# A nanobody against a bacterial DUF4258 protein

The target was a bacterial protein containing a DUF4258 domain, and the sequence used may represent only one domain of it.

Target sequence: MHQRKISADEIKEVLTEGEIIEEYPGDRPFQTRLLLGYTKKGRSLHTVVAVGPEAPMLWVITVYEPDPKEWEEGLKKRRKEQ

Starting nanobody (VHH): QVQLVESGGGLVQAGGSLRLSCTASGRTLSNYLVAWFRQAPGKEREFLATVFLLVDLTYYMDSVKGRFTISRDKGKNTVYLQMDSLKPEDTAVYYCTARDVRYGGEYYWGQGTQVTVSS

The predicted pose of the binder on its target:
Amino acid sequence: MHQRKISADEIKEVLTEGEIIEEYPGDRPFQTRLLLGYTKKGRSLHTVVAVGPEAPMLWVITVYEPDPKEWEEGLKKRRKEQ
Amino acid sequence: QVQLVESGGGLVQAGGSLRLSCTASGRTLSNYLVAWFRQAPGKEREFLATVFLLVDLTYYMDSVKGRFTISRDKGKNTVYLQMDSLKPEDTAVYYCTARDVRYGGEYYWGQGTQVTVSS
């Protein structure tokens, strides 16, 4: 599936206004988190961030539009695979 | 589903070098973080180093920083751990792990490869 381009401004919107929807506590040493946010145009974006062990370093690992076939309504919980 | 196989372990004298390989099958590792751990006899598993392959972001614990280096070969779907200046205290079973950064917390583990450093 080809993703539409996602701008730096859209990523910043998710980083400032987004909600943490998953955490990956087994990742080391980074605190890796999945964020859900909506851009000003109404795009739904997931952004994976890694927060470094030495504050205030934060890394954007990837960003994508979540596929509603893989995520429940609201885009916060994964659908179960059958 | 991804399967990981470590290789490259063996016996080496102190001060020597080894390169471990972590080769994946089933899926490419592009969207994964890969981490190296080790476990010495009678000790808890120790985290060593991580790479996020999408952005080549690496981190090394102080105990191995400067001696161990992660690299990769995309064509072989393989991540390497180059281990230089080995010490007897590096003796352990070494494991690679991988997790797709976009999806839930399932971690895949290799079987481990034994590294023995003699004095």

The site combined a loop, running from the target's Tyr24 to Phe30, with strands bearing Val48, Ala50, Trp59, Ile61 and Thr62. The nanobody approached it mainly through CDR2 and CDR3. Residues are numbered sequentially along each chain, not by an antibody scheme.

All structures and effects described here were computed, and none was measured. Every mutation was made in the binder, and each mutant was compared with the template, the best design up to that point.

## Around the target's loop

The first mutant carried valine in place of Arg99, and its predicted affinity worsened. In CDR3, the arginine had formed a salt bridge with the target's Asp27 and lain against its Tyr24. Valine, short and uncharged, only grazed the target's Pro56, and the binder took a different pose. The charge pair probably helped to fix its orientation.

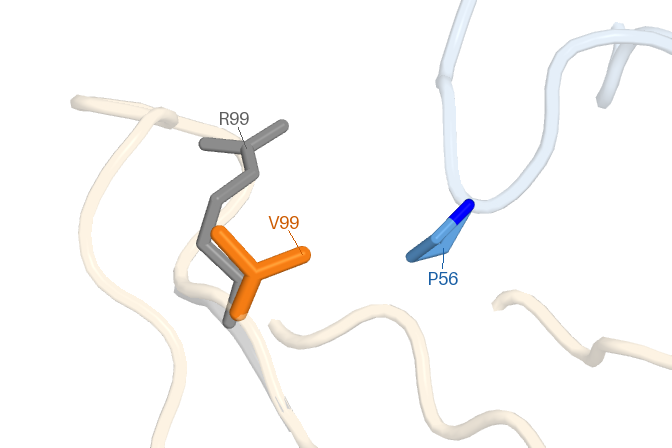
Valine in place of Arg99 near the target's Pro56, with the old binder laid onto the new pose, the old side chain gray, the new one orange and target residues blue. Throughout, dashed lines are the polar contacts of just the one model drawn; the text goes by what most predictions agree on, which may be fewer bonds.

Methionine in place of Thr50, in CDR2, diminished modelled binding. Threonine had hydrogen-bonded to the backbone of the target's Arg28, whereas methionine rested on its Pro29 and Phe30. Contacts appeared elsewhere, but the binder's Phe47 left Arg28 and its Tyr107 lost a bond to the target's Asp27 backbone. The longer side chain may have unsettled the loop's fit.

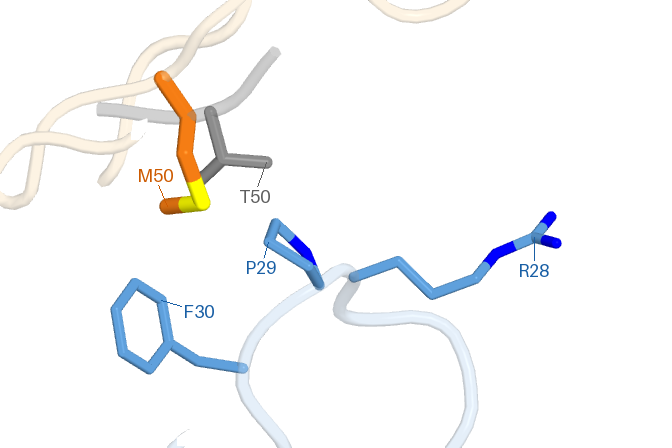
Methionine in place of Thr50, with the target's Arg28, Pro29 and Phe30.

With glutamine in place of Gly104, the binder was predicted to hold the target less tightly. This CDR3 glycine had only brushed the target's Glu22, Tyr24 and Arg78. Glutamine lay against Glu22 and Tyr24 and bonded to the target's Glu23 backbone. These gains did not explain the decline; perhaps CDR3 needed glycine's flexibility.

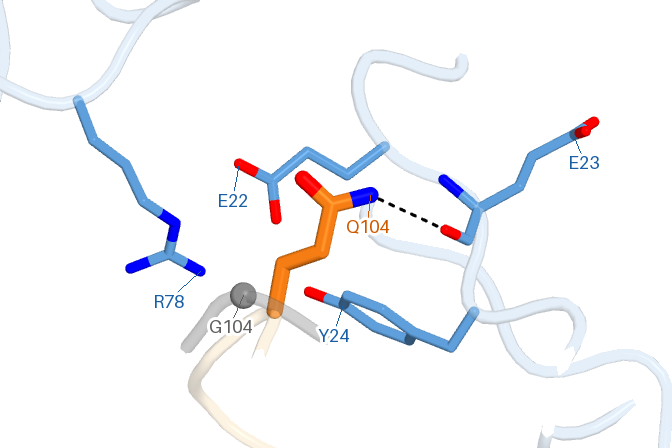
Glutamine in place of Gly104, with the target's Glu22, Glu23, Tyr24 and Arg78.

The next mutant combined aspartate in place of Thr50 with glutamate in place of Tyr103, and computed affinity fell sharply. No reliable pose emerged. Thr50 had bonded to the target's Arg28 backbone, while Tyr103 had skimmed its Tyr24, Glu70 and Arg78. Burying a carboxylate is costly, as is placing one near another acid, but neither mutation could be blamed individually.

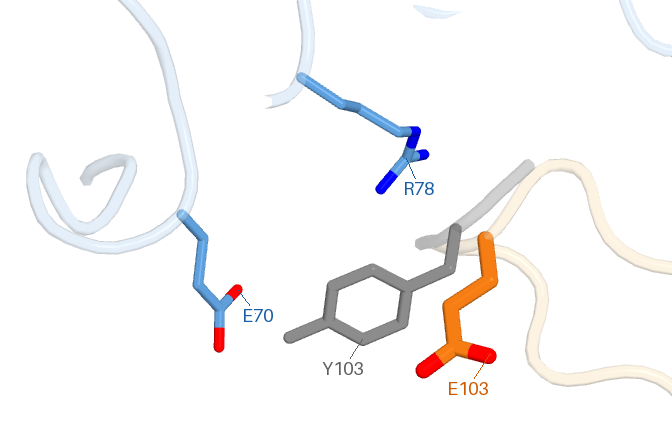
Glutamate in place of Tyr103, with the target's Glu70 and Arg78.

Isoleucine in place of Leu33, together with glutamate in place of Tyr59, diminished predicted binding. In CDR1, isoleucine kept leucine's contact with the target's Asp27. In CDR2, tyrosine had covered the target's Pro29, Phe30 and Pro53, of which glutamate reached only Pro29. Exchanging a ring for a charge on this nonpolar patch was the likelier cause, although it was not tested alone.

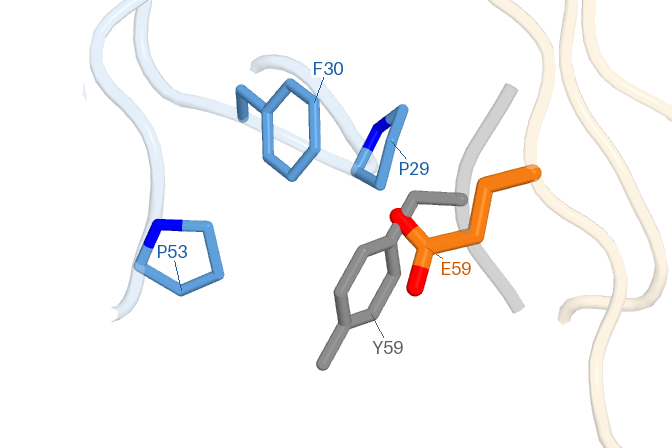
Glutamate in place of Tyr59, with the target's Pro29, Phe30 and Pro53.

## The strand around Ile61 and the flanks of the site

With threonine in place of Leu54, the modelled binder held the target more tightly. Leucine had leaned on the target's Thr62. Threonine instead sat against its Ile61 and hydrogen-bonded to that residue's backbone. An exposed strand backbone offers polar partners that leucine's side chain cannot use, which plausibly explained the gain. This mutant became the template.

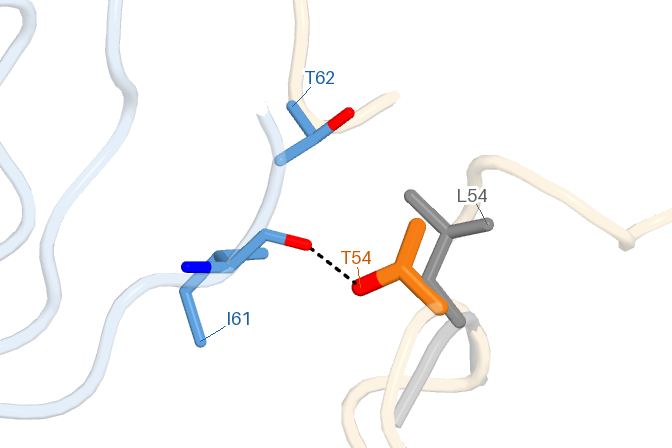
Threonine in place of Leu54, with the target's Ile61 and Thr62.

Predicted affinity worsened with tyrosine in place of Leu57. This CDR2 leucine had nestled against the target's Phe30 and Trp59, but tyrosine scarcely reached Trp59. The binder's Phe52 also lost the target's Phe30 and Ala50, and its Tyr59 lost Pro53. The rigid ring apparently fitted this hydrophobic cluster poorly.

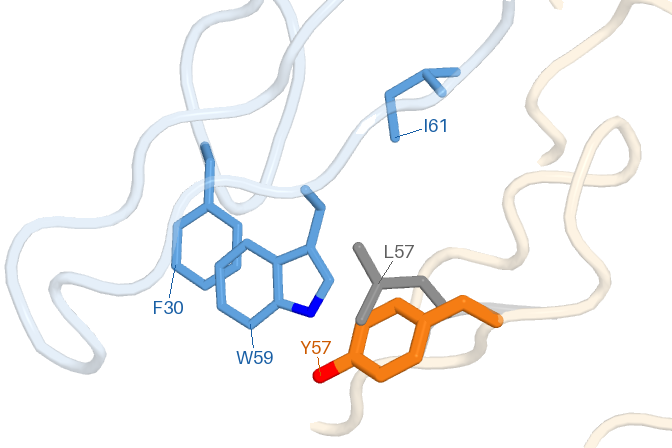
Tyrosine in place of Leu57, with the target's Phe30, Trp59 and Ile61.

A mutant with proline in place of Gly105 roughly preserved computed binding. Glycine had made no lasting contact, and proline merely brushed the target's Tyr24. This peripheral CDR3 position seemed to tolerate a stiffer backbone without benefiting, so the template was unchanged.

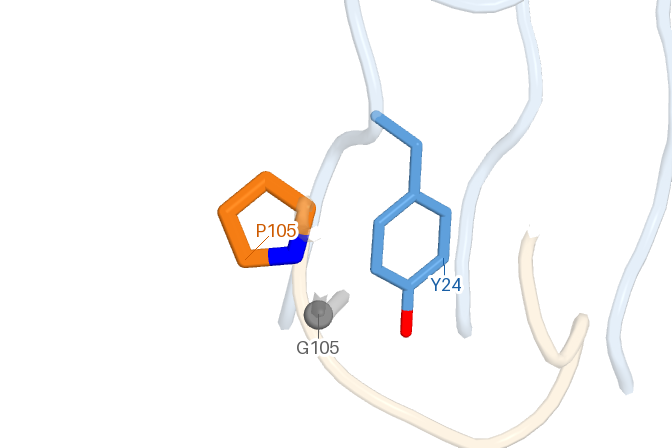
Proline in place of Gly105, with the target's Tyr24.

With threonine in place of Val55, the binder was expected to bind less tightly. Both side chains touched the target's Ile61, but the binder's Thr54 shifted its packing from Ile61 to Thr62, and its Leu57 lost the target's Phe30. Threonine resembles valine with a hydroxyl replacing a methyl, so the result suggested that this CDR2 position needed a nonpolar surface.

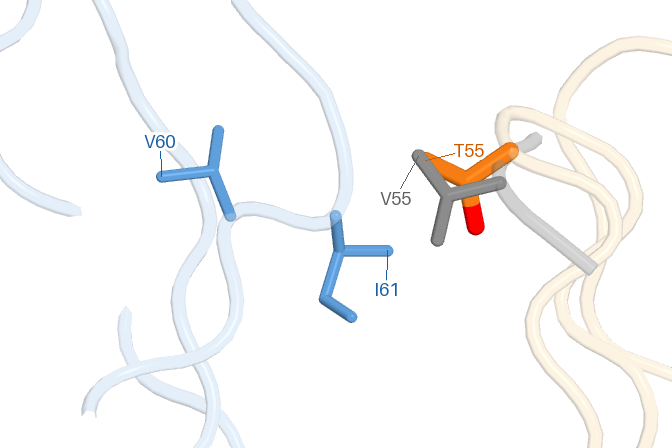
Threonine in place of Val55, with the target's Val60 and Ile61.

Modelled affinity was about maintained with asparagine in place of Tyr107. This CDR3 tyrosine had lain on the target's Gly26 and Asp27 and hydrogen-bonded to both. Asparagine bonded to the target's Arg28 backbone instead. The binder's Leu33, Ala35 and Thr50 gained contact with the target's Pro29 while other packing was lost, and the changes apparently balanced. Tyrosine was retained.

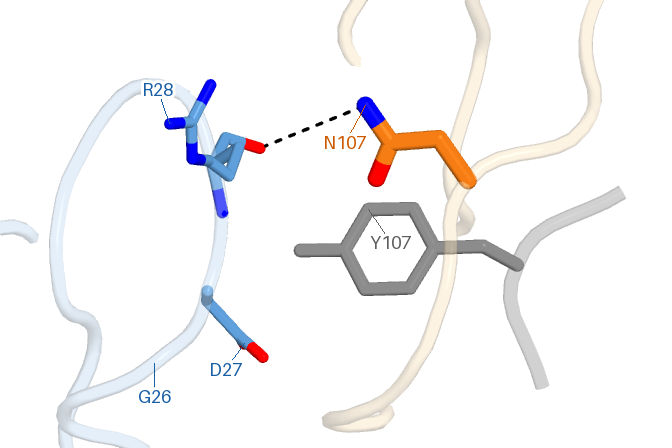
Asparagine in place of Tyr107, with the target's Gly26, Asp27 and Arg28.

## The hydrophobic face and its polar border

Valine in place of Thr50, paired with aspartate in place of Leu57, greatly diminished predicted binding. The complex had no dependable pose. Valine lacked the hydroxyl with which threonine could bond to the target's Arg28 backbone, and aspartate put a charge where leucine had met the target's Phe30 and Trp59. Either or both could have been responsible.

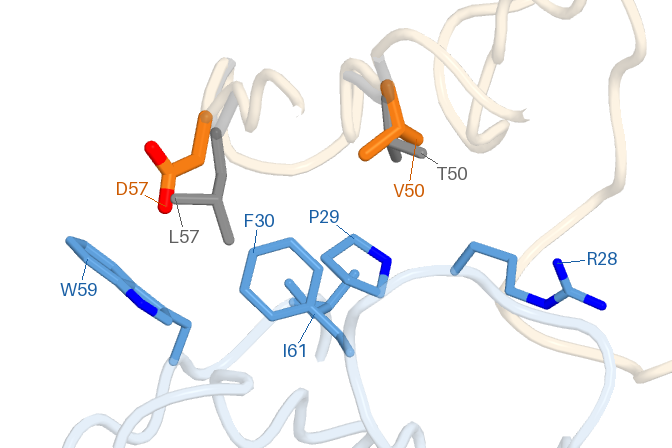
Valine in place of Thr50 and aspartate in place of Leu57, laid onto the earlier design's pose, with the target's Arg28, Pro29, Phe30, Trp59 and Ile61.

With isoleucine in place of Val101, the modelled binder held about as tightly as before. The larger CDR3 side chain kept the target's Ile61 and also reached its Val48, but the binder's Thr54 no longer packed against Ile61. Gain and loss may have cancelled, and valine stayed.

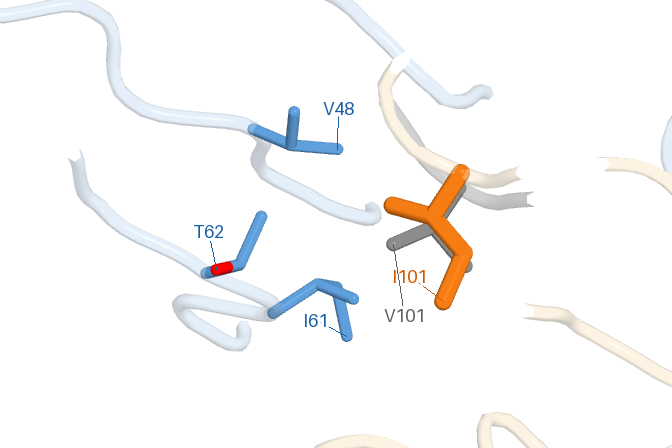
Isoleucine in place of Val101, with the target's Val48, Ile61 and Thr62.

Computed affinity worsened with aspartate in place of Thr54. Threonine's packing and hydrogen bond with the target's Ile61 both disappeared, and aspartate found no stable partner, although some contacts formed elsewhere. Polarity alone seemed insufficient: threonine can donate a hydrogen bond and offers a methyl group, whereas a carboxylate does neither.

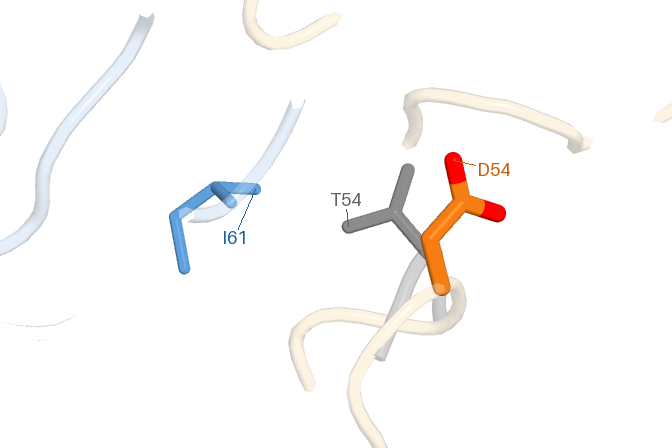
Aspartate in place of Thr54, with the target's Ile61.

A mutant with tyrosine in place of Arg102 and lysine in place of Tyr103 showed greatly diminished binding in the prediction. Tyr102 kept arginine's contact with the target's Tyr64 and its main-chain bond to the target's Arg78, and added a bond to Thr62. Lys103 also bonded to Arg78 through its main chain. Elsewhere, the binder's Phe52 and Thr54 lost packing against the target's Ala50 and Ile61, respectively. The contacts did not readily explain so large a fall, and the mutations were not separated.

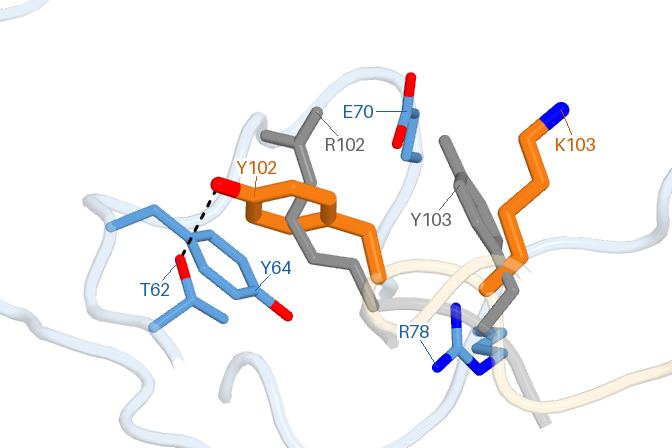
Tyrosine in place of Arg102 and lysine in place of Tyr103, with the target's Thr62, Tyr64, Glu70 and Arg78.

With isoleucine in place of Val55 and leucine in place of Tyr103, the binder was predicted to bind more tightly. Isoleucine kept the target's Ile61 and extended to its Trp59, while leucine only grazed its Arg78. The binder's Tyr107 gave up packing against the target's Asp27. Fuller hydrophobic cover at position 55 would agree with the earlier threonine result, but neither mutation could take sole credit. Both entered the template.

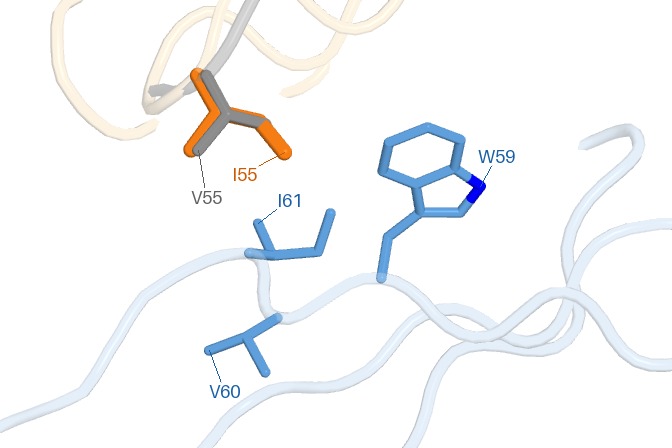
Isoleucine in place of Val55, with the target's Trp59, Val60 and Ile61.

## CDR1 and the target's loop

Predicted affinity improved with tyrosine in place of Leu33. Leucine had touched only the target's Asp27. Tyrosine lay along both Asp27 and Arg28 and hydrogen-bonded to the Arg28 backbone, while the binder's Phe52 also came to touch Asp27. A broad ring tipped with a hydroxyl probably suited this polar loop better than a purely aliphatic side chain. The mutation was kept.

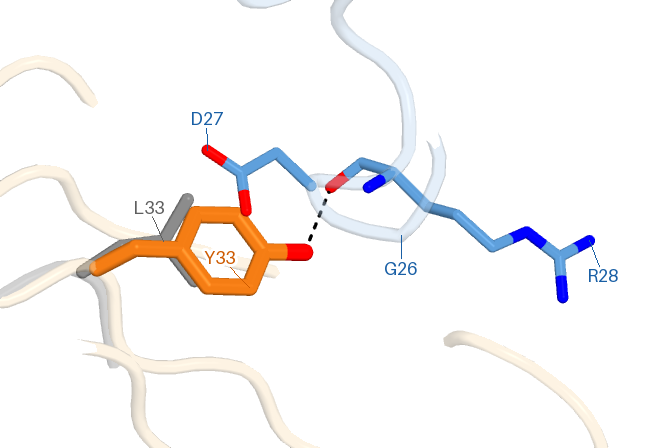
Tyrosine in place of Leu33, with the target's Gly26, Asp27 and Arg28.

## The interface as a whole

That mutant was the best design overall, differing from the start by Tyr33, Thr54, Ile55 and Leu103. Its predicted binding was far stronger, and its interface was modelled with confidence.

Final nanobody: QVQLVESGGGLVQAGGSLRLSCTASGRTLSNYYVAWFRQAPGKEREFLATVFLTIDLTYYMDSVKGRFTISRDKGKNTVYLQMDSLKPEDTAVYYCTARDVRLGGEYYWGQGTQVTVSS

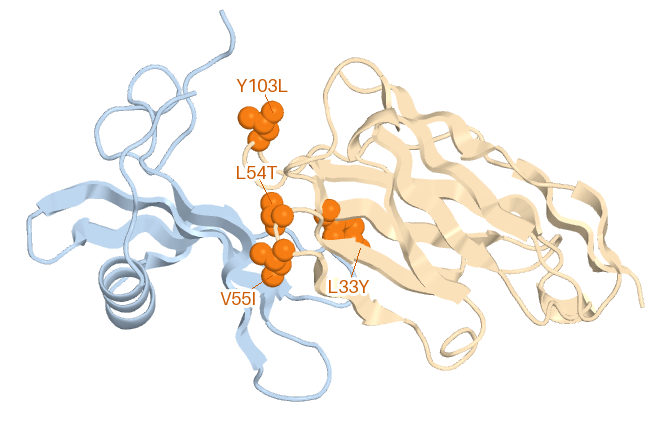
The whole final complex, with the target pale blue, the binder pale orange and the side chains that differ from the start as orange spheres.

At the target's loop, the predictions favored arginine at binder position 99 to pair with Asp27, and tyrosine at 33 to reach the Arg28 backbone. They also favored keeping the binder's small Thr50, which finally rested on the target's Phe30 without its original hydrogen bond.

Over the target's Phe30, Trp59 and Ile61, they favored close nonpolar packing from the binder's Phe52, Ile55, Leu57, Tyr59 and valine or isoleucine at 101. Position 54 was best served by a small, neutral hydrogen-bonding side chain, threonine, facing the Ile61 backbone. Binder positions 105 and 107 tolerated the substitutions tried.

The predictions argued against acidic residues in CDR2, a hydroxyl at binder position 55, greater bulk at 50, 57 or 104, and the pairing of Tyr102 with Lys103. Added contacts were an unreliable guide, especially when the packing around them came apart.